The target is a WGR domain-containing protein from Vibrio.

Target sequence: MGTTFSITHKRFLHSGGTKDYDFVLVECGTKAQSYLIRRWGKVRTKGQLKIDVFRNPMLAKGMLKTEERKREAKDYHQDDITMYSADFLDDAVSRVRECLPYSTSSNVLDDLIGEIQADIKKGVVTINVPSEPVASVPQTKHKDWGLWA

Starting binder: GEVKVIDLDSRDEFADLQERLLYAAFSSYKRVRIRRRRERGDEYYYVYIDGKLKYILRLRERR

The two are predicted to dock like this:
Amino acid sequence: MGTTFSITHKRFLHSGGTKDYDFVLVECGTKAQSYLIRRWGKVRTKGQLKIDVFRNPMLAKGMLKTEERKREAKDYHQDDITMYSADFLDDAVSRVRECLPYSTSSNVLDDLIGEIQADIKKGVVTINVPSEPVASVPQTKHKDWGLWA
Amino acid sequence: GEVKVIDLDSRDEFADLQERLLYAAFSSYKRVRIRRRRERGDEYYYVYIDGKLKYILRLRERR
Repeated sequence: MGTTFSITHKRFLHSGGTKDYDFVLVECGTKAQSYLIRRWGKVRTKGQLKIDVFRNPMLAKGMLKTEERKREAKDYHQDDITMYSADFLDDAVSRVRECLPYSTSSNVLDDLIGEIQADIKKGVVTINVPSEPVASVPQTKHKDWGLWA
Repeated sequence: GEVKVIDLDSRDEFADLQERLLYAAFSSYKRVRIRRRRERGDEYYYVYIDGKLKYILRLRERR
């Protein structure tokens, strides 16, 4: 009954140490459904939030790469990355709120939750496994990479 | 398991390994955290899988 969500949080910290930029990418269903939350502002504050919804995974990946490069060009550096999966929307929402702990009361996050709930009700969200292609990509020279103990 | 130490040749190699790790972790329902530290010009990435430190990646500054 559950739906698999992937939640990836990438935090970029400015070299001056007083401001940061968060990307929280929520992927669900066939990965054609993705939701990008961007938060920026002074560290440990609500900051400003923006949500983008993508129906094309190439556009989502492209936008994310572009935005990350812009942050690096402005002296931000990737400070922290966290990723996990969740089978239920409530769990996915909890992880999003943990990724943005100073923004949990934002109407923007409530709007995101509503968007995801509507997509689930429409049936456009299904259980998804990444389809491409860890196995078909040339091997890394690091034999132990990705092995789970 | 023991922590694996990997010397990186470049920032591009780190980006590639990161992407591969995130794919593998998603497929296996594992939680990943990567924390960056800079020390004496070198960059260190501490990679945690389900809360356990599994890898330390080092990117040396070249002069």

All structures and binding changes here are computed predictions, not lab measurements.

What does Q18V do to the binder's predicted affinity? Gln18, in the binder's helix, rests against the target's Ile81.

Prediction: Affinity decreases. The model cannot place this design with confidence, so its contacts are unknown. Valine might seem a natural partner for isoleucine, but it is shorter than glutamine, lacks its hydrogen-bonding side chain and is less comfortable in a helix. Any of these could matter.

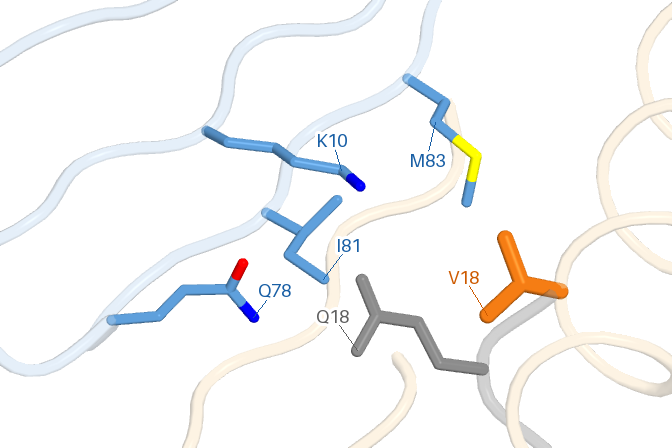
Q18V near the target's Gln78 and Ile81, with the old side chain in gray, the new one in orange and target residues in blue. Here and below, any dashes link polar atoms that lie close in one sampled model; some don't hold up in repeat predictions, and the text doesn't count them.

Does L17Y + K30Y + I34V improve predicted recognition of the target? The binder's helical Leu17 lies against target residues Thr140, His142 and Trp145, and its loop residue Lys30 against Trp148. Its Ile34, in the second strand, shares backbone hydrogen bonding with the target's Ile81.

Prediction: No, recognition worsens. No reliable pose emerges. Two bulky rings may fit poorly against the target's tail, but the three mutations cannot be judged separately.

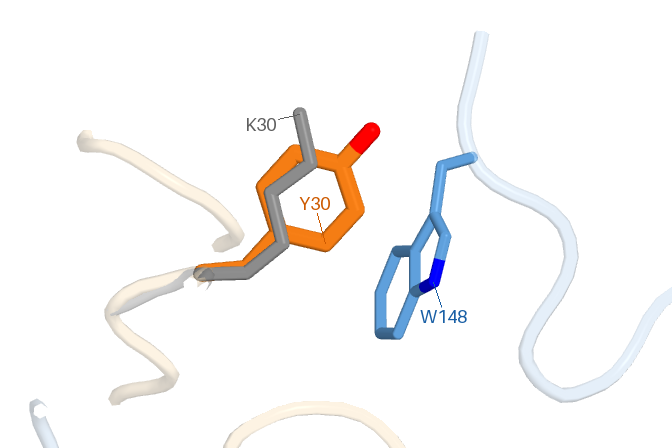
K30Y beside the target's Trp148.

Would V32L tighten or loosen the modelled grip? Val32, in the binder's second strand, pairs backbone to backbone with the target's Met83.

Prediction: Tighten it, and this design becomes the current lead. Leu32 keeps the same pairing, while the binder's helix gives up contacts with the target's Pro138, Thr140 and His142. The contacts do not explain the gain, though the longer side chain may settle the binder's own core.

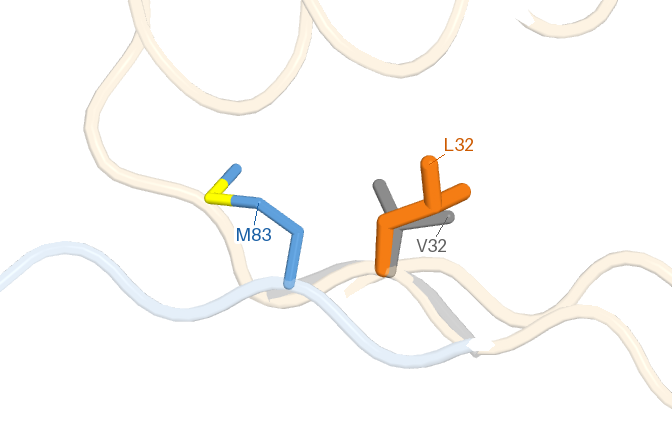
V32L beside the target's Met83.

True or false: Q18I + F26T + R36K weakens predicted binding? In the current lead, Gln18 hydrogen-bonds to the target's Gln78 and touches Ile81. The binder's Phe26, late in the helix, covers target residues Thr4, Ser6, Met83 and Ser85. Its strand residue Arg36 lies along the target's His77, Gln78 and Asp79, pairing with the last through the backbone.

Prediction: True, it becomes much weaker. The model finds no dependable pose. Three interface side chains change at once, and losing the broad phenyl ring is one plausible cause.

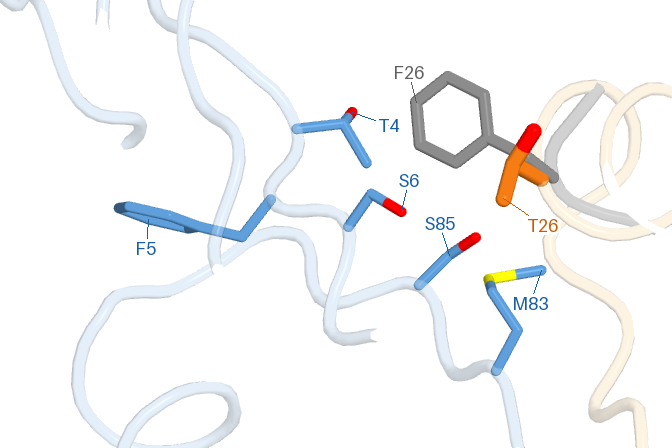
F26T among the target's Thr4, Phe5, Ser6, Met83 and Ser85.

How does F26N + Y29M + L32Q affect predicted affinity? The binder's Phe26 covers the patch around the target's Ser6 and Met83, its loop residue Tyr29 grazes the target's Thr4 and Ser85, and its Leu32 pairs with the target's Met83.

Prediction: Affinity drops sharply. The binder's placement is uncertain. Two hydrophobic residues become polar amides, which could undermine both the interface and the binder's fold.

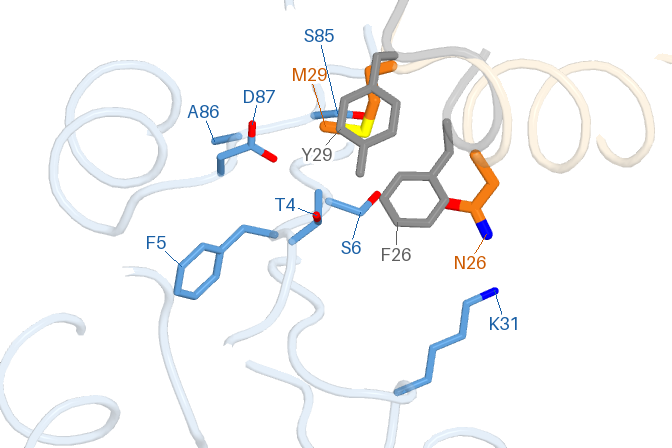
F26N and Y29M near the target's Thr4, Ser6, Ser85 and Asp87.

Is the target predicted to be better recognized with F26A + L32V + R37E? The binder's Phe26 and Leu32 both meet the target's Met83, by side chain and backbone respectively. Its strand residue Arg37 has no lasting target contact.

Prediction: No, recognition worsens. There is no trustworthy pose to inspect. Alanine removes the ring at position 26 and valine undoes an earlier gain, so either could contribute, as could the charge reversal.

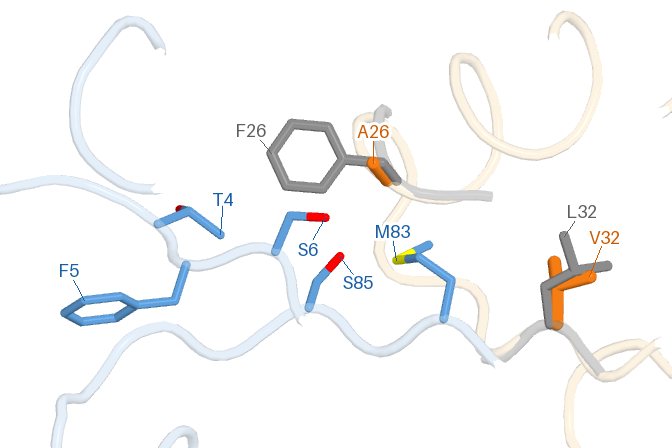
F26A and L32V near the target's Thr4, Ser6, Met83 and Ser85.

Would R31Y + R35N + R36N firm up or loosen the predicted hold? The binder's Arg31, just before the second strand, leans on the target's Tyr84. Its Arg35 brushes the target's Asp79 and Asp80, and its Arg36 runs along target residues His77 to Asp79.

Prediction: Loosen it. The model settles on no clear pose. Removing positive charges beside two target aspartates may cost attraction, and asparagine is generally a poor strand former.

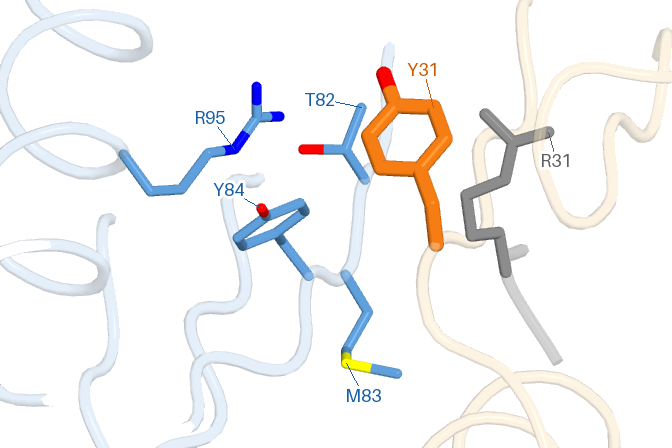
R31Y near the target's Thr82, Met83, Tyr84 and Arg95.

True or false: R11K + A15D + S27R makes for a weaker binder in the model? Arg11, Ala15 and Ser27 all sit in the binder's helix, and none touches the target consistently.

Prediction: False, it becomes stronger, and all three mutations carry forward. The pose shifts, with the binder's Lys11 just reaching the target's Glu72 and its Arg27 skimming the target's Val134. Binder Asp15 makes no steady contact, and Gln18 leaves the target's Ile81. Such light contacts do little to explain the gain.

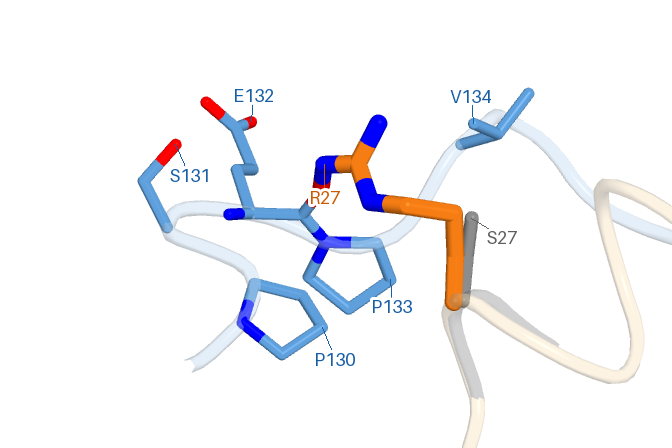
S27R beside the target's Pro130 to Val134.

What is the effect of D7Y + L17F + L32R on predicted affinity? The binder's Asp7, in the first strand, has no regular target partner. Its Leu17 now touches the target's Thr140, and its Leu32 pairs with the target's Met83.

Prediction: Affinity decreases. In a shifted pose, the binder's Phe17 meets the target's Trp145 and Leu147, while Tyr7 finds no partner. Binder Arg32 keeps the pairing, presses against the target's Met83 and hydrogen-bonds to Ser85. Extra contacts are evidently not enough, perhaps because a charge replaces a leucine that supports the fold.

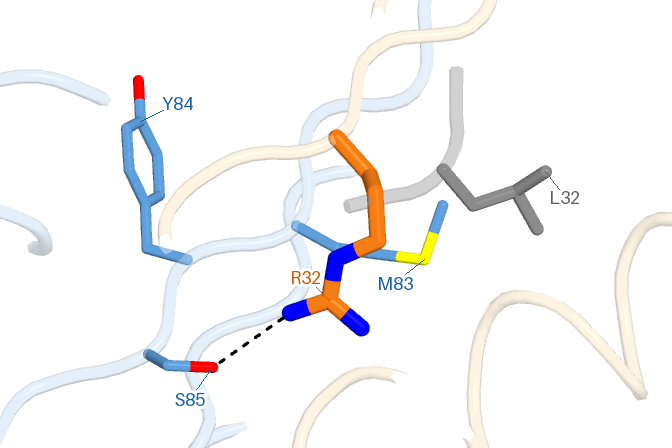
L32R beside the target's Met83, Tyr84 and Ser85.

Does E19D + L22I + Y29R sharpen predicted recognition? In the binder's helix, Glu19 grazes the target's Lys10 and Leu22 sits on the target's Met83. The binder's Tyr29 only brushes target residues Thr4, Ser85, Asp87 and Asn128.

Prediction: Yes, recognition improves, making this the current lead. The binder's Asp19 and Ile22 keep their predecessors' contacts, and its Arg29 forms a salt bridge with the target's Asp87. Binder Asp12 and Asp15 also pair with the target's Arg69, although Lys11 comes close to that like charge. Better charge matching may help, but no mutation can take the credit alone.

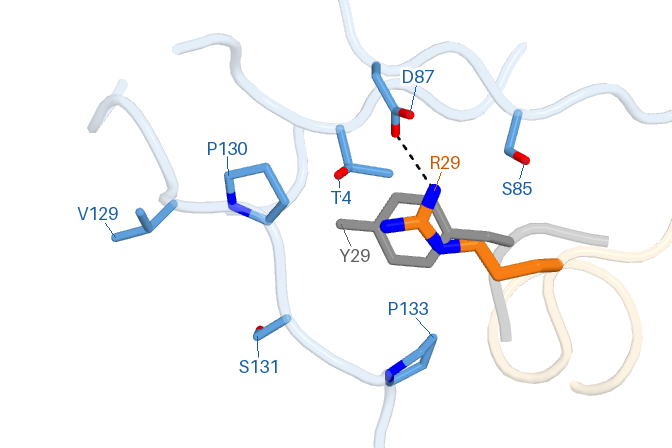
Y29R near the target's Thr4, Ser85, Asp87 and Pro130.

Would D19R + K30R + E43L tighten or slacken the modelled grip? All three binder residues touch the target lightly: Asp19 at Lys10, Lys30 at Met83 and Trp148, and third-strand Glu43 at His77.

Prediction: Slacken it. The binder's Arg19 and Leu43 hold no contacts, and Arg30 only grazes the target's Met83. The pose moves, breaking the salt bridge from binder Asp12 to target Arg69. Arginine may be unwelcome near the target's positive Lys10.

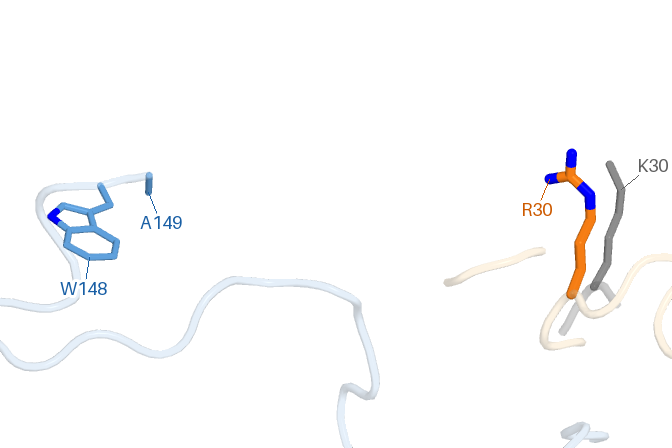
K30R near the target's Trp148 and Ala149.

True or false: K11E + L21Q + Y55F lowers predicted binding strength? The binder's Lys11 now forms a salt bridge with the target's Glu72, close to Arg69. Its helical Leu21 rests on the target's Trp145, and its fourth-strand Tyr55 on the target's Asp144 and Trp145.

Prediction: True, and by a lot. The binder repositions, with Glu11 losing contact, Gln21 only skimming the target's tail and Phe55 moving to the target's Trp148. Both salt bridges to the target's Arg69 vanish too. The charge reversal may upset this network, and polar glutamine may weaken the binder's core.

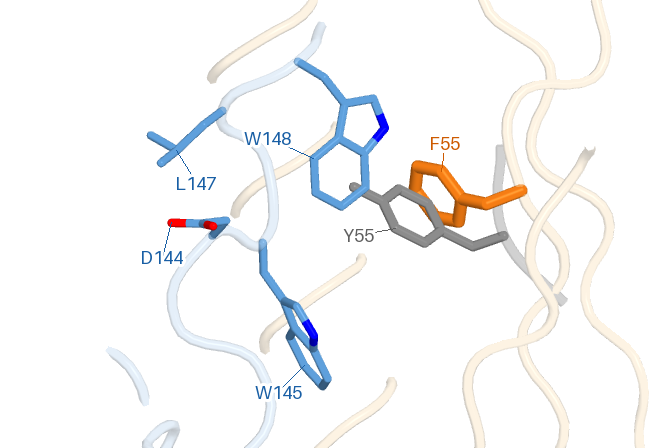
Y55F near the target's Asp144, Trp145, Leu147 and Trp148.

How does predicted affinity respond to K4E + Y23D + R31V? The binder's Lys4, near its N-terminus, touches the target's Asp144. Its helical Tyr23 has no steady partner, and its Arg31 leans on the target's Tyr84.

Prediction: Affinity increases, and the current lead takes on all three mutations. The binder's Asp23 forms a salt bridge with the target's Lys31, its Val31 stays on the target's Tyr84, and its Glu4 has no lasting contact. As the pose shifts, binder Phe26 gains the target's Phe5, and binder Arg29 trades the target's Asp87 for Thr4. The helix also releases the target's Trp145. The new charge pair and fuller seating of the ring may outweigh those losses.

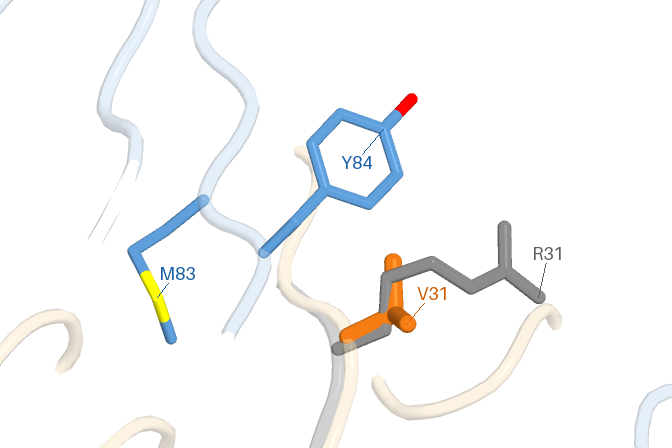
R31V beside the target's Met83 and Tyr84.

Does D19N + F26S + R36G give better predicted recognition? The binder's Asp19 now has no regular contact. Its Phe26 spans the target's Thr4, Phe5, Ser6, Met83 and Ser85, and its Arg36 lines target residues His77 to Asp79.

Prediction: No, recognition worsens. In an altered pose, the binder's Asn19 brushes the target's Lys10. Its Ser26 retains only the target's Met83, and its Gly36 only the backbone pairing with the target's Asp79. Lost side-chain packing at both sites is the likely cost.

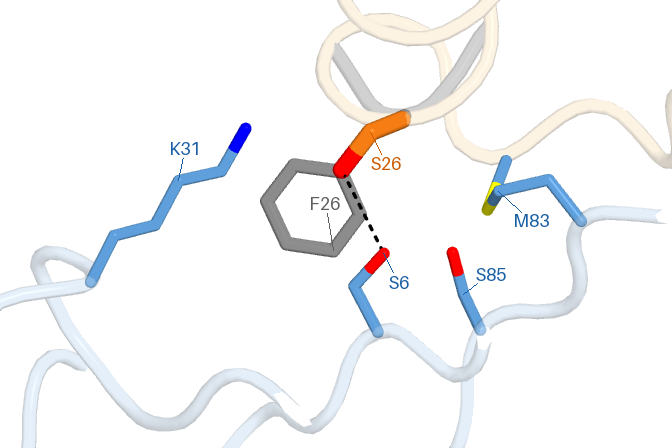
F26S near the target's Ser6, Lys31, Met83 and Ser85.

Would D15E + R29L + D50N strengthen or loosen the computed hold? The binder's Arg29 lies against the target's Thr4 and hydrogen-bonds to it. Its Asp15 and loop residue Asp50 currently lack steady contacts.

Prediction: Loosen it considerably. The pose changes, and the binder's Leu29 merely grazes the target's Thr4 and Ser85. Binder Glu15 reaches the target's Arg69 but also nears its negative Glu72, while Asn50 stays clear of the target. The lost hydrogen bond and the like-charge encounter may both contribute.

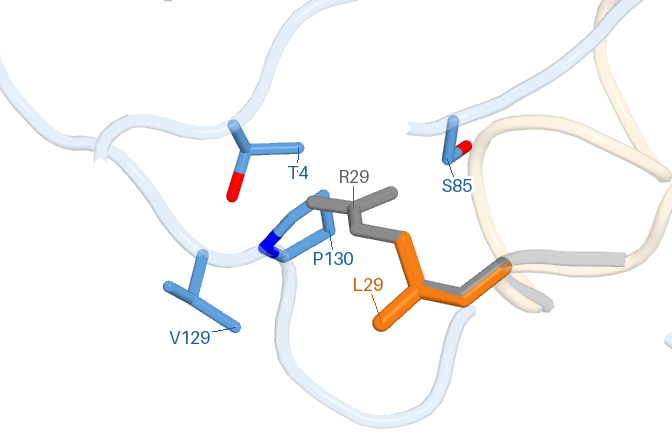
R29L near the target's Thr4, Ser85, Val129 and Pro130.

True or false: I22Q is predicted to weaken binding? The binder's Ile22 sits on the target's Met83, one helical turn from binder Phe26.

Prediction: True, it becomes weaker. Gln22 makes only glancing contact with the target's Thr8, Lys10, Ile81 and Met83. The binder shifts, and its Phe26 slips off the target's Phe5. This single mutation suggests that the methionine favors a hydrophobic neighbor over a polar amide.

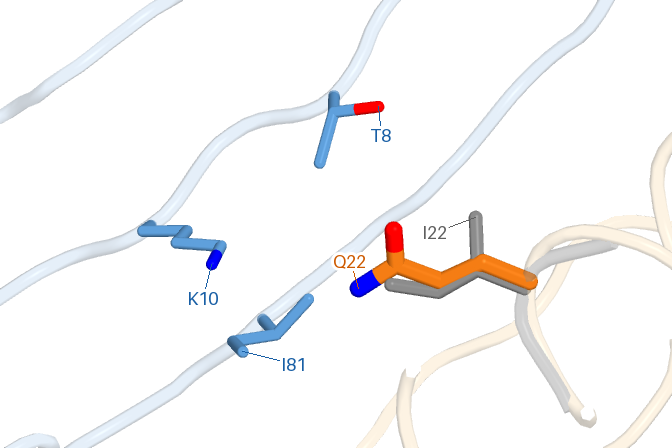
I22Q near the target's Thr8, Lys10 and Ile81.

What happens to predicted affinity with F26K + K30W + L32R? The binder's Phe26 covers its five-residue target patch, its Lys30 grazes the target's Met83, and its Leu32 pairs with that methionine's backbone.

Prediction: Affinity falls steeply. In a displaced pose, the binder's Lys26 swaps the whole patch for a salt bridge with the target's Glu27. Binder Trp30 still only grazes the target's Met83, while Arg32 keeps the pairing and adds side-chain contact. An ion pair is probably poor compensation for the ring's packing.

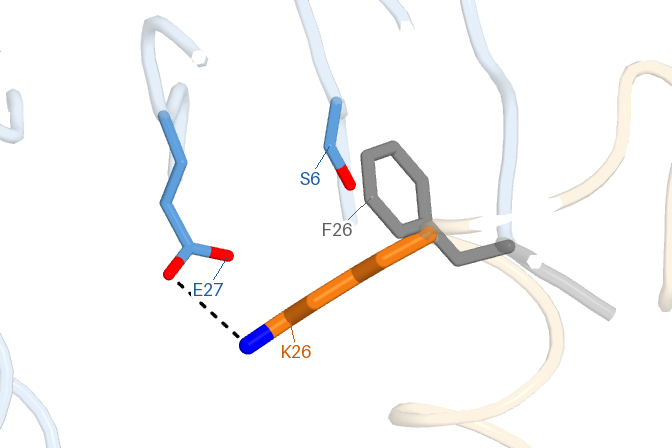
F26K near the target's Ser6 and Glu27.

Does I22L + F26Y + R33N enhance modelled recognition? The binder's Ile22 and Phe26 share the target's Met83. Its strand residue Arg33 forms a salt bridge with the target's Asp80 and rests on Thr82.

Prediction: No, recognition worsens. The binder's Leu22 stays on the target's Met83, and its Asn33 hydrogen-bonds to target residues Asp80, Ile81 and Thr82. Binder Tyr26, however, packs against only the target's Ser6 and Met83. The new hydrogen bonds may not make up for that smaller footprint.

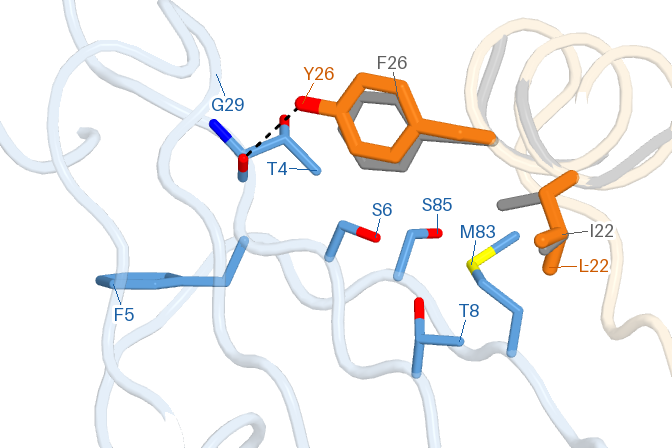
F26Y and I22L near the target's Thr4, Phe5, Ser6, Thr8 and Met83.

Would F26Y alone tighten or loosen the predicted grip? It adds one hydroxyl to the binder ring that covers the target's Thr4, Phe5, Ser6, Met83 and Ser85.

Prediction: Loosen it. Tyr26 hydrogen-bonds to the backbone of the target's Thr4, but its packing shrinks to Ser6 and Met83. The pose shifts, and the binder's Ile22 loses its contact with that methionine. Accommodating the hydroxyl seems to unseat the helix, which may also help explain the previous design.

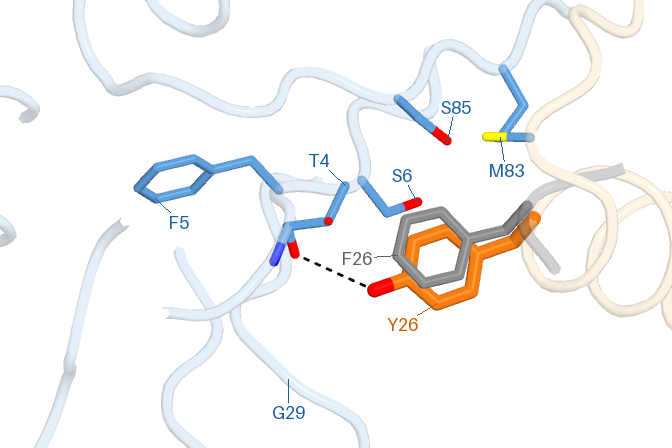
F26Y among the target's Thr4, Phe5, Ser6, Met83 and Ser85.

The best design overall is the one reached with K4E + Y23D + R31V, which also carries V32L, R11K + A15D + S27R and E19D + L22I + Y29R. It is predicted to bind far better than the starting binder, with a confidently modelled interface.

Final binder: GEVEVIDLDSKDEFDDLQDRLIDAAFRSRKVLRIRRRRERGDEYYYVYIDGKLKYILRLRERR

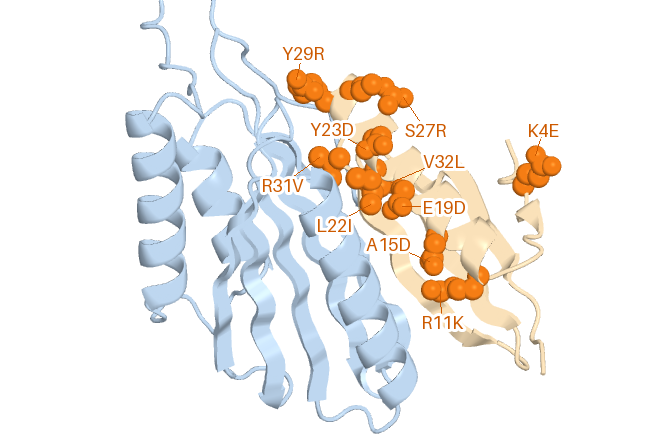
The final complex, with the target in pale blue, the binder in pale orange and side chains that differ from the start as orange spheres.

The predictions favor a binder that pairs a strand with the target and lays a helix alongside. Binder Leu32, Ile34 and Arg36 make backbone hydrogen bonds to the target's Met83, Ile81 and Asp79, with leucine preferred to valine at position 32. The helix needs hydrophobic packing on the target's Met83, supplied by Ile22 and Phe26. Every design replacing that phenylalanine fares worse, though only tyrosine is tested alone.

Around this center, the predictions favor long polar side chains and matched charges. Binder Gln18 and Arg29 hydrogen-bond to the target's Gln78 and Thr4, and binder Lys11, Asp23 and Arg33 pair with the target's Glu72, Lys31 and Asp80. The binder's Val31 rests on the target's Tyr84, and its Arg36 side chain lines the target's His77 to Asp79. Most of these preferences rest on grouped mutations and remain tentative.

The models argue against valine at binder position 18, glutamine at 22 and even an added hydroxyl at 26, and less directly against polar residues at 32. They give little reason to chase the target's tail, which drops out of the final interface, or to trade snug packing for an extra hydrogen bond or salt bridge.